Nanobody designs against a Pseudomonas LysR family regulator

The target was a LysR family transcriptional regulator from Pseudomonas, possibly a single domain of it: MDVRHGRPNWPSYEVRTVRNEAVAVLAAPGLLAQRPVSQAADLLDCELILSEATLLKWPEWFAQQGLALPEKPYTLSFDRSYMTLEAASLGLGFALESTLLARKYLDSGALVEVAPQAFSAPVAAHHLVFPKAHSSFPRVRRFLGWMESELGHDFVF

The starting nanobody, numbered sequentially along its chain: EVQLQASGGGLVQAGGSLRLSCAASGETFSIYPMAWFRQAPGKEREFVTAINGSGDSTSYTDSVKGRFTISRDNAKNTVYLEMNSLKPEDTAVYYCATSNLRSARVIPLEELYLYWGQGTQVTVSS

Predicted starting complex, target first:
Amino acid sequence: MDVRHGRPNWPSYEVRTVRNEAVAVLAAPGLLAQRPVSQAADLLDCELILSEATLLKWPEWFAQQGLALPEKPYTLSFDRSYMTLEAASLGLGFALESTLLARKYLDSGALVEVAPQAFSAPVAAHHLVFPKAHSSFPRVRRFLGWMESELGHDFVF
Amino acid sequence: EVQLQASGGGLVQAGGSLRLSCAASGETFSIYPMAWFRQAPGKEREFVTAINGSGDSTSYTDSVKGRFTISRDNAKNTVYLEMNSLKPEDTAVYYCATSNLRSARVIPLEELYLYWGQGTQVTVSS
């Protein structure tokens, strides 16, 4: 079983589309009490945490908002999303991360989504790919069932 | 841009009841939290109660627990405050407020509420 990105064009394989993942602007409530954000331009003066692991990075996000992020080195940069999310939860800056990866921080209230209607960005779809002959294997069916229970409506066949 | 209009205030005798409403104009009311704050004459504005966007998380300041109930009707973009067993100490201007933050938990921090209604006067006579 393999996870592939892009349009499905593998005719000898069973393809299951994982629904588009959303990237959101996330911050701790305490930081937002000091740095209110009502529009994307407000973030130009904020501490932005770079995550090397994200599918969408700050320069591309700002471009989608019609803005250019000035070239400056990031004060905080991590190569793992969990480090980025932990730093954001401590109020050290704004994270641009998947809401799926951030679920525990969102559920606890350690992080909140900033203006999700305007700021949330869909990212490219991912696909599960496996040989059609394997679709009946008990291990494959168990894995697909687990994914459906974890992803819910984000799991499309 | 969200616009909020609070209504339903008035004069009531101690022990009486009032229902406040806060109607939101604009879109996507259902994803944002809503809070009620109040300001008595000569006092700082204080948190009363709040409800998250889905309606499954609420919080109340201790002095109103058991007497006040917040609810929301997302189809009507309206939040309600049922106030029962009113006391003279409840006399204040009541403000509704909302945020542009999506949160699973109620946020009782005044600074996070960016959009405020004009307020409605509640006066409880002894």

All structures and binding effects here were predicted by computation, not measured in a laboratory.

The first design made the swap E111H in the binder's CDR3, where the glutamate rested against the target's helical residue A33. Should E111H be adopted, the prediction ran, the target would be held far more weakly. Histidine still met A33, so the contacts did not explain the drop, though the lost negative charge or the ring's shape may have mattered. The starting sequence remained the current lead.

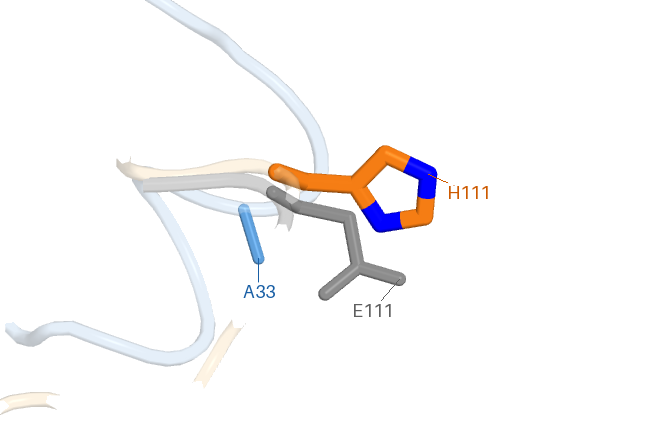
E111H beside target A33, with the old side chain in gray, the new one in orange and target residues in blue. Here and below, any dashes link polar atoms that lie close in one sampled model; the text counts only contacts that most of the models share.

Next came Y32F+S103M. The binder's Y32, in CDR1, lay against target P116, and its S103, in CDR3, against target V112. For this pair, predicted binding was higher, and the design became the current lead. Phenylalanine kept the P116 contact, while methionine only grazed V112. Binder N100 and A104 also lost close packing with target A115 and D107, respectively. Less polar side chains might suit proline and valine neighbors, but the contacts showed no obvious gain, and neither swap could be credited alone.

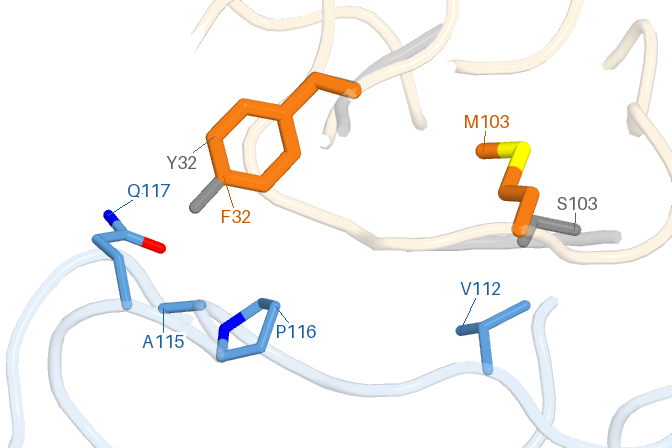
Y32F+S103M with target V112, A115, P116 and Q117.

A104E+L112R changed two CDR3 residues. Binder A104 brushed target L106 and D107, while binder L112 sat against the helical patch of target P29, L32 and A33. The predicted affinity conferred by these swaps trailed that of the current lead by a wide margin, and the complex could not be modelled reliably. Arginine on a nonpolar patch and glutamate beside an aspartate were both plausible liabilities.

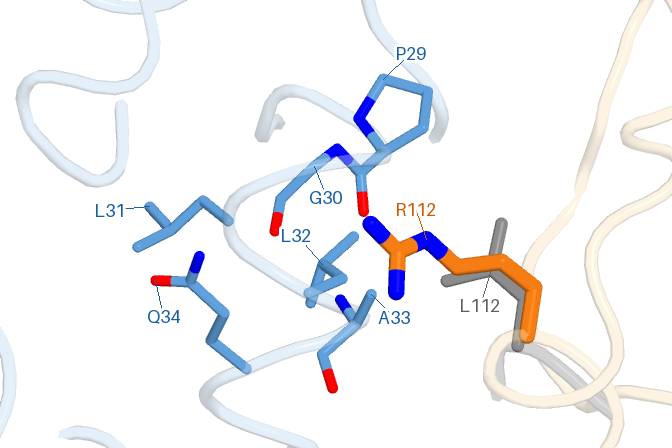
L112R laid onto the earlier design's pose, near target P29, L32 and A33.

R105Y replaced a CDR3 arginine that hydrogen-bonded to the backbone of target D107 and leaned on S108. Carrying R105Y, the nanobody was predicted to be a much weaker binder than the current lead. Tyrosine kept the S108 contact without the hydrogen bond, and binder A104 and L114 gained packing against target D107 and S38, respectively. The contacts did not settle the cause, but a large ring may have fitted poorly at this end of the target's helix.

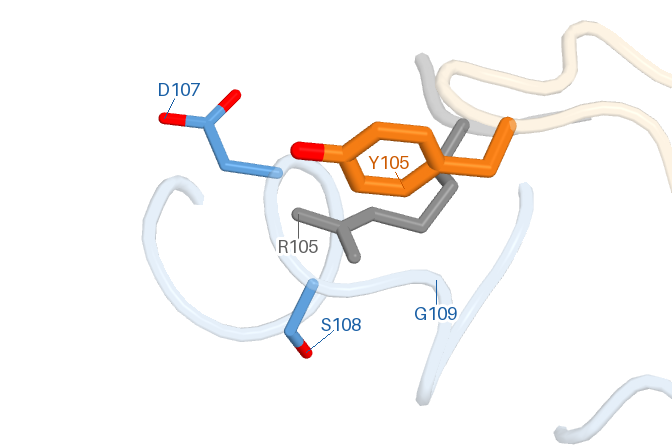
R105Y with target D107, S108 and G109.

N100D altered a CDR3 asparagine that hydrogen-bonded to the backbone of target V37, while its own main chain bonded to that of target A115. Where N100D was made, computed affinity slipped sharply, and no trustworthy binding pose emerged. Aspartate is nearly the same shape as asparagine but cannot donate a side-chain hydrogen bond, so it probably left a negative charge where the target's backbone needed a donor.

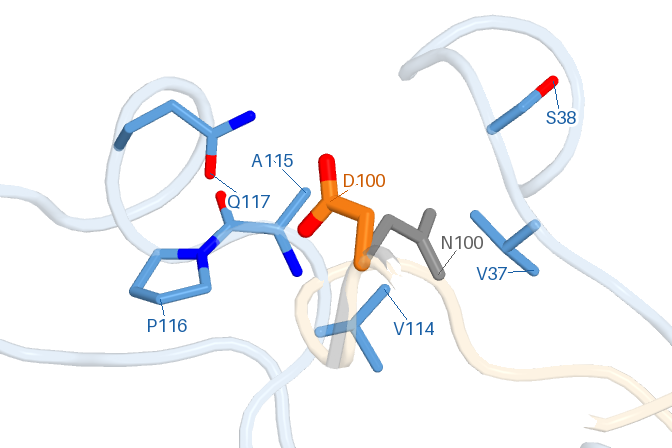
N100D laid onto the earlier design's pose, near target V37, S38 and A115.

R102K+R105L exchanged two CDR3 arginines. Binder R102 lay against target E113 and P116, making both a main-chain hydrogen bond and a salt bridge with E113, while R105 engaged target D107 and S108. Should both swaps be adopted, the target was expected to be held much more weakly. The binder shifted on the target. Lysine kept the main-chain bond and packing but lost the salt bridge, and leucine touched S108 without bonding to D107. Either swap could have caused the shift.

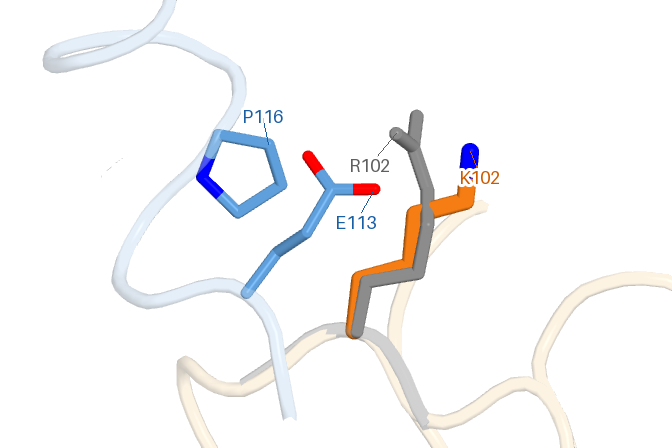
R102K with target E113 and P116.

In F32W+A104M, both side chains grew. Binder F32 had rested on target P116, and A104 had lightly touched target L106 and D107. For this design, modelled binding was lower. Methionine made closer contact with L106, but tryptophan left P116 and only skimmed Q117. Losing the ring contact with proline may have outweighed any gain at L106, although the swaps were not separated.

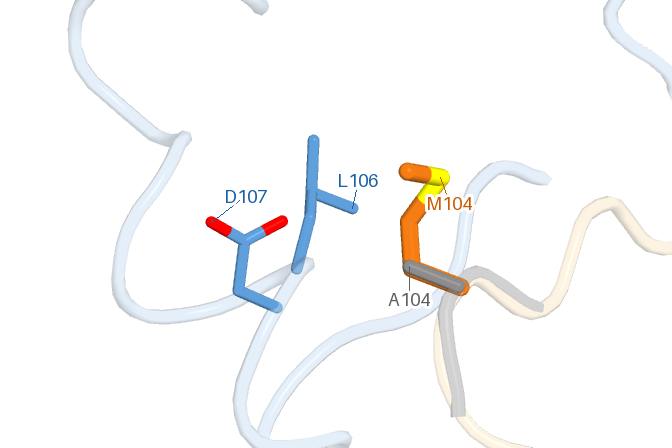
A104M with target L106 and D107.

N100D+R105K revisited the binder's asparagine that bonded to target V37 and A115, along with the arginine that bonded to target D107. The expected affinity conferred by the pair fell far short of the current lead's, and the binder's placement was uncertain. N100D had done as much alone, so this said little about lysine at position 105.

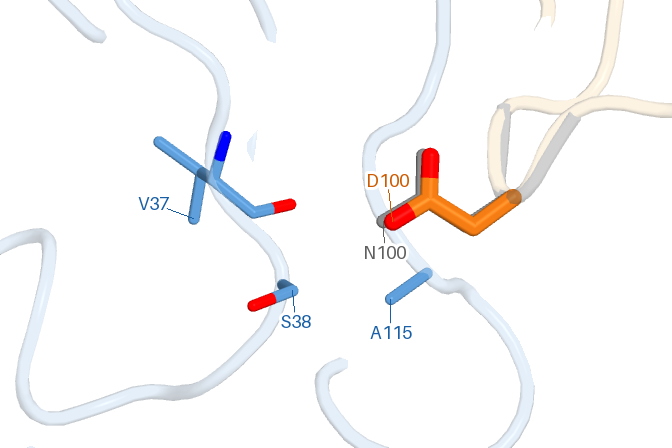
N100D laid onto the earlier design's pose, beside target V37, S38 and A115.

R102Y changed only the binder's arginine that lay across target E113 and P116 and formed the salt bridge with E113. Carrying R102Y, the nanobody was predicted to bind about as well as the current lead, which stayed in place. Tyrosine gave up the salt bridge but retained the main-chain bond and both packing contacts. That suggested backbone pairing and surface coverage counted for more than charge, and that the lost salt bridge was unlikely to explain R102K+R105L by itself.

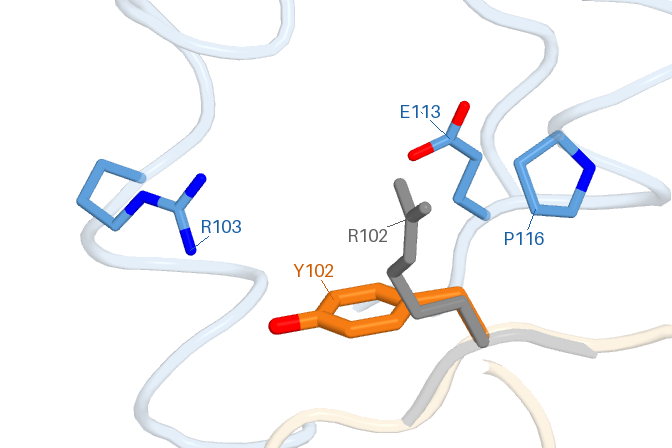
R102Y with the target's R103, E113 and P116.

M103W replaced the binder's methionine that just reached V112 on the target's strand. Where this swap was made, predicted affinity dropped steeply. Tryptophan actually sat more closely against V112, so the contacts offered no explanation. Perhaps the rigid indole was harder for the loop to accommodate than a flexible chain.

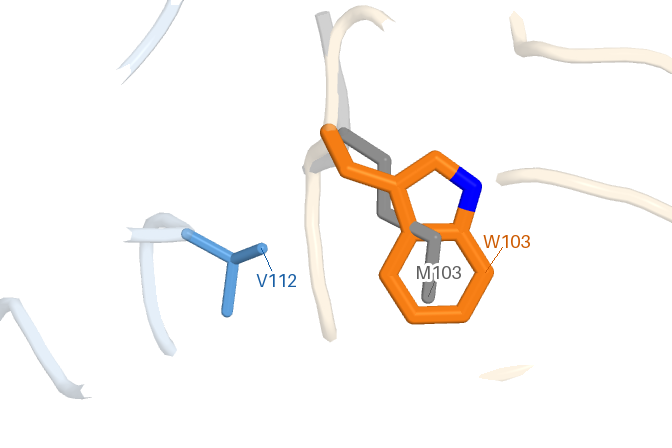
M103W beside target V112.

R105P returned to the binder's arginine that touched target S108 and bonded to the D107 backbone. Should R105P be adopted, the modelling indicated, the target would be held more tightly, and this design became the current lead. Proline made no such hydrogen bond but nestled against D107, S108 and G109. Its compact ring probably fitted the end of this helix, and may have steadied CDR3 by restricting the backbone. Since proline and tyrosine both lost the bond, shape seemed the likelier reason for their opposite results.

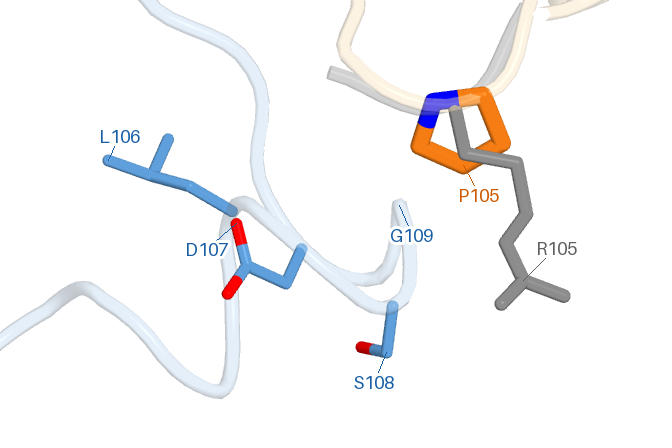
R105P with target L106, D107, S108 and G109.

A104S added a hydroxyl to the binder's alanine at the fringe of target L106 and D107. For A104S, computed binding was essentially steady, and the swap was not kept. Serine made the same glancing contacts, while binder R102 lost its packing against target E113. This peripheral position appeared to tolerate a small polar group without profiting from it.

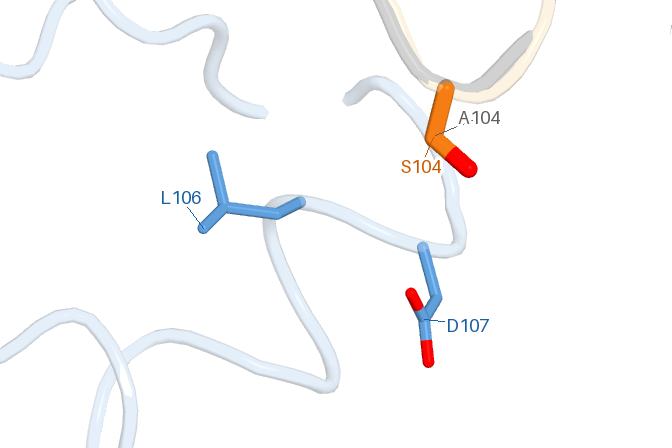
A104S with target L106 and D107.

L101V shortened a CDR3 leucine that spanned L32 on the target's helix and V112 and V114 on its strand. The modelled affinity conferred by L101V trailed that of the current lead. Valine kept L32 and V112 but no longer reached V114. Elsewhere, binder L109 gained contact with target P29, and binder I31 lost contact with target P116. Valine was probably too short to fill this hydrophobic site.

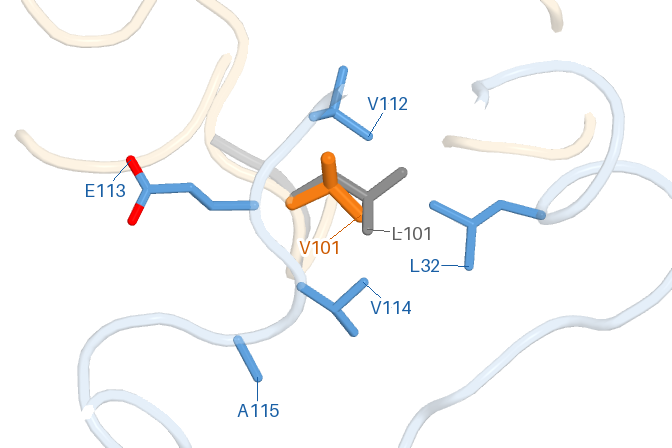
L101V with target L32, V112 and V114.

L112F+Y115E changed the binder's leucine on target P29, L32 and A33, together with a CDR3 tyrosine that brushed target S38. Carrying both, the nanobody was predicted to be a far weaker binder than the current lead, and no dependable pose was found. Phenylalanine may have crowded the helix, or replacing tyrosine with an acid may have unsettled the loop.

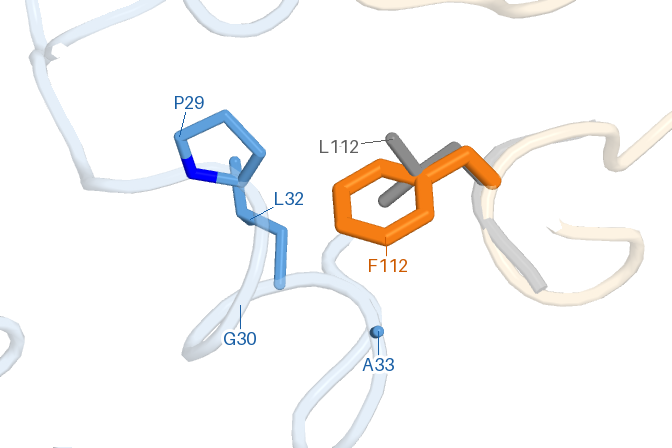
L112F laid onto the earlier design's pose, near target P29, L32 and A33.

L101F+L112F put rings in place of two binder leucines, both touching target L32. L101 also reached target V112 and V114, and L112 reached target P29 and A33. Where these swaps were made, expected affinity fell a long way, and the model gave no reliable arrangement of the complex. Both positions stayed hydrophobic, which pointed to size or shape as the problem, at one site or both.

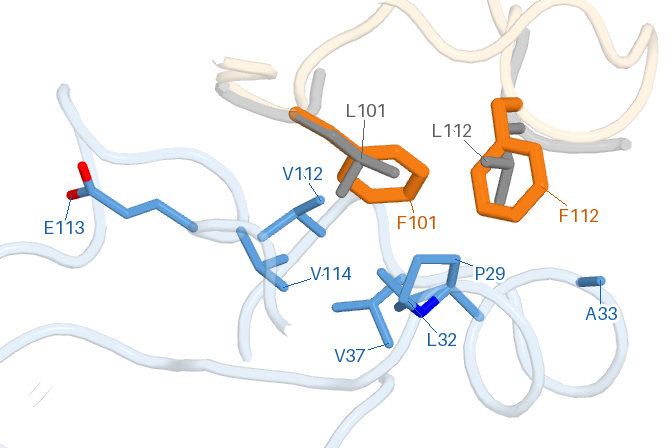
L101F+L112F with target P29, L32, A33, V112 and V114.

L112R+L114Y paired a swap at the binder's leucine on target P29, L32 and A33 with one at a CDR3 leucine that skirted the target's P36, V37 and S38 loop. Should this pair be adopted, the target was predicted to be held far more weakly. The binding pose was unresolved. Every design that replaced binder L112 had fared badly, consistent with a need for leucine there, but each carried a second swap that could have shared the blame.

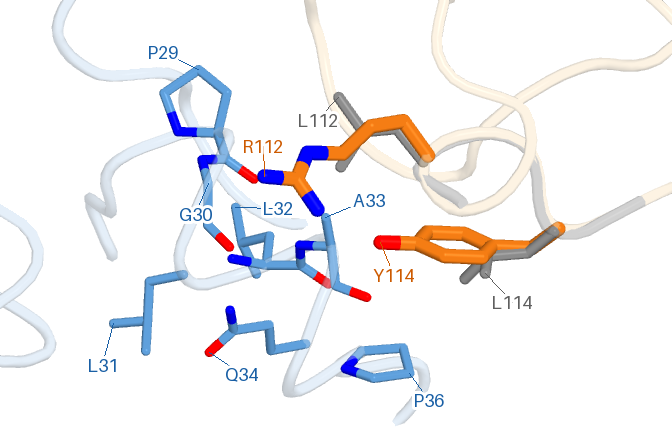
L112R+L114Y laid onto the earlier design's pose, near target P29, L32, A33 and P36.

M103S restored the binder's original serine in place of the methionine that grazed target V112. For this reversal, predicted binding was much lower, so methionine stayed. Serine sat closer against V112, while binder I31 lost contact with target P116. This isolated methionine's value, at least alongside F32 and P105. Since serine and tryptophan both made closer V112 contact yet fared worse, methionine may have acted through the loop's conformation instead.

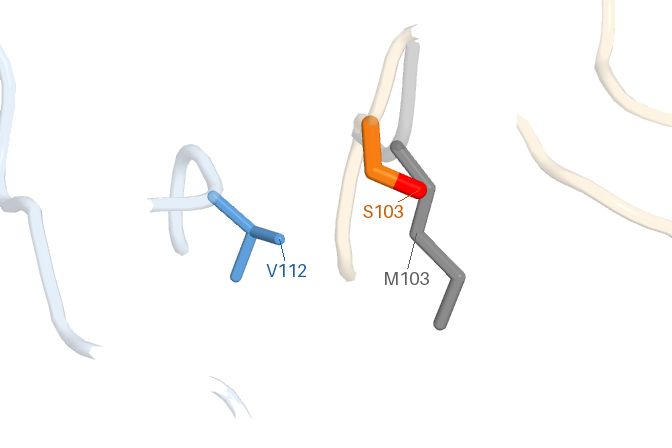
M103S beside target V112.

The best design overall carried Y32F+S103M+R105P. It was predicted to bind far better than the starting nanobody, and its interface was modelled with confidence: EVQLQASGGGLVQAGGSLRLSCAASGETFSIFPMAWFRQAPGKEREFVTAINGSGDSTSYTDSVKGRFTISRDNAKNTVYLEMNSLKPEDTAVYYCATSNLRMAPVIPLEELYLYWGQGTQVTVSS

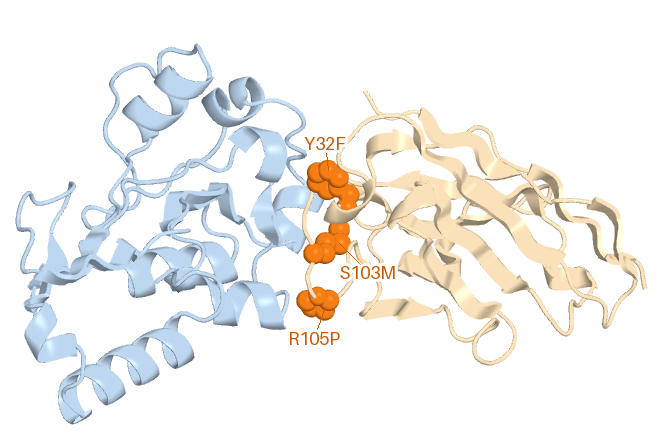
The whole final complex, with the target in pale blue, the binder in pale orange and the side chains that differ from the start as orange spheres.

Taken together, the predictions favored an interface carried mainly by CDR3. They favored asparagine at binder position 100 for bonding to the target's V37 backbone, and leucine at 101 to span target L32, V112 and V114. Position 102 could be arginine or tyrosine, both of which paired with the E113 backbone and covered P116. Methionine was preferred at 103, a small residue sufficed at 104, and proline suited 105, against target D107 to G109. On the target's P29, L32 and A33 patch, the predictions supported keeping binder E111 and, less directly, L112. In CDR1, F32 lay against target P116 and Q117, though its advantage over tyrosine was never isolated.

The predictions argued against aspartate at binder position 100, valine at 101, serine or tryptophan at 103, tyrosine at 105 and histidine at 111. On the weaker evidence of paired swaps, they also discouraged bulkier rings at 32 and 101, and a ring or positive charge at 112. In these models, backbone hydrogen bonds around the target's strand and well-sized nonpolar side chains appeared to matter more than the salt bridge or added bulk.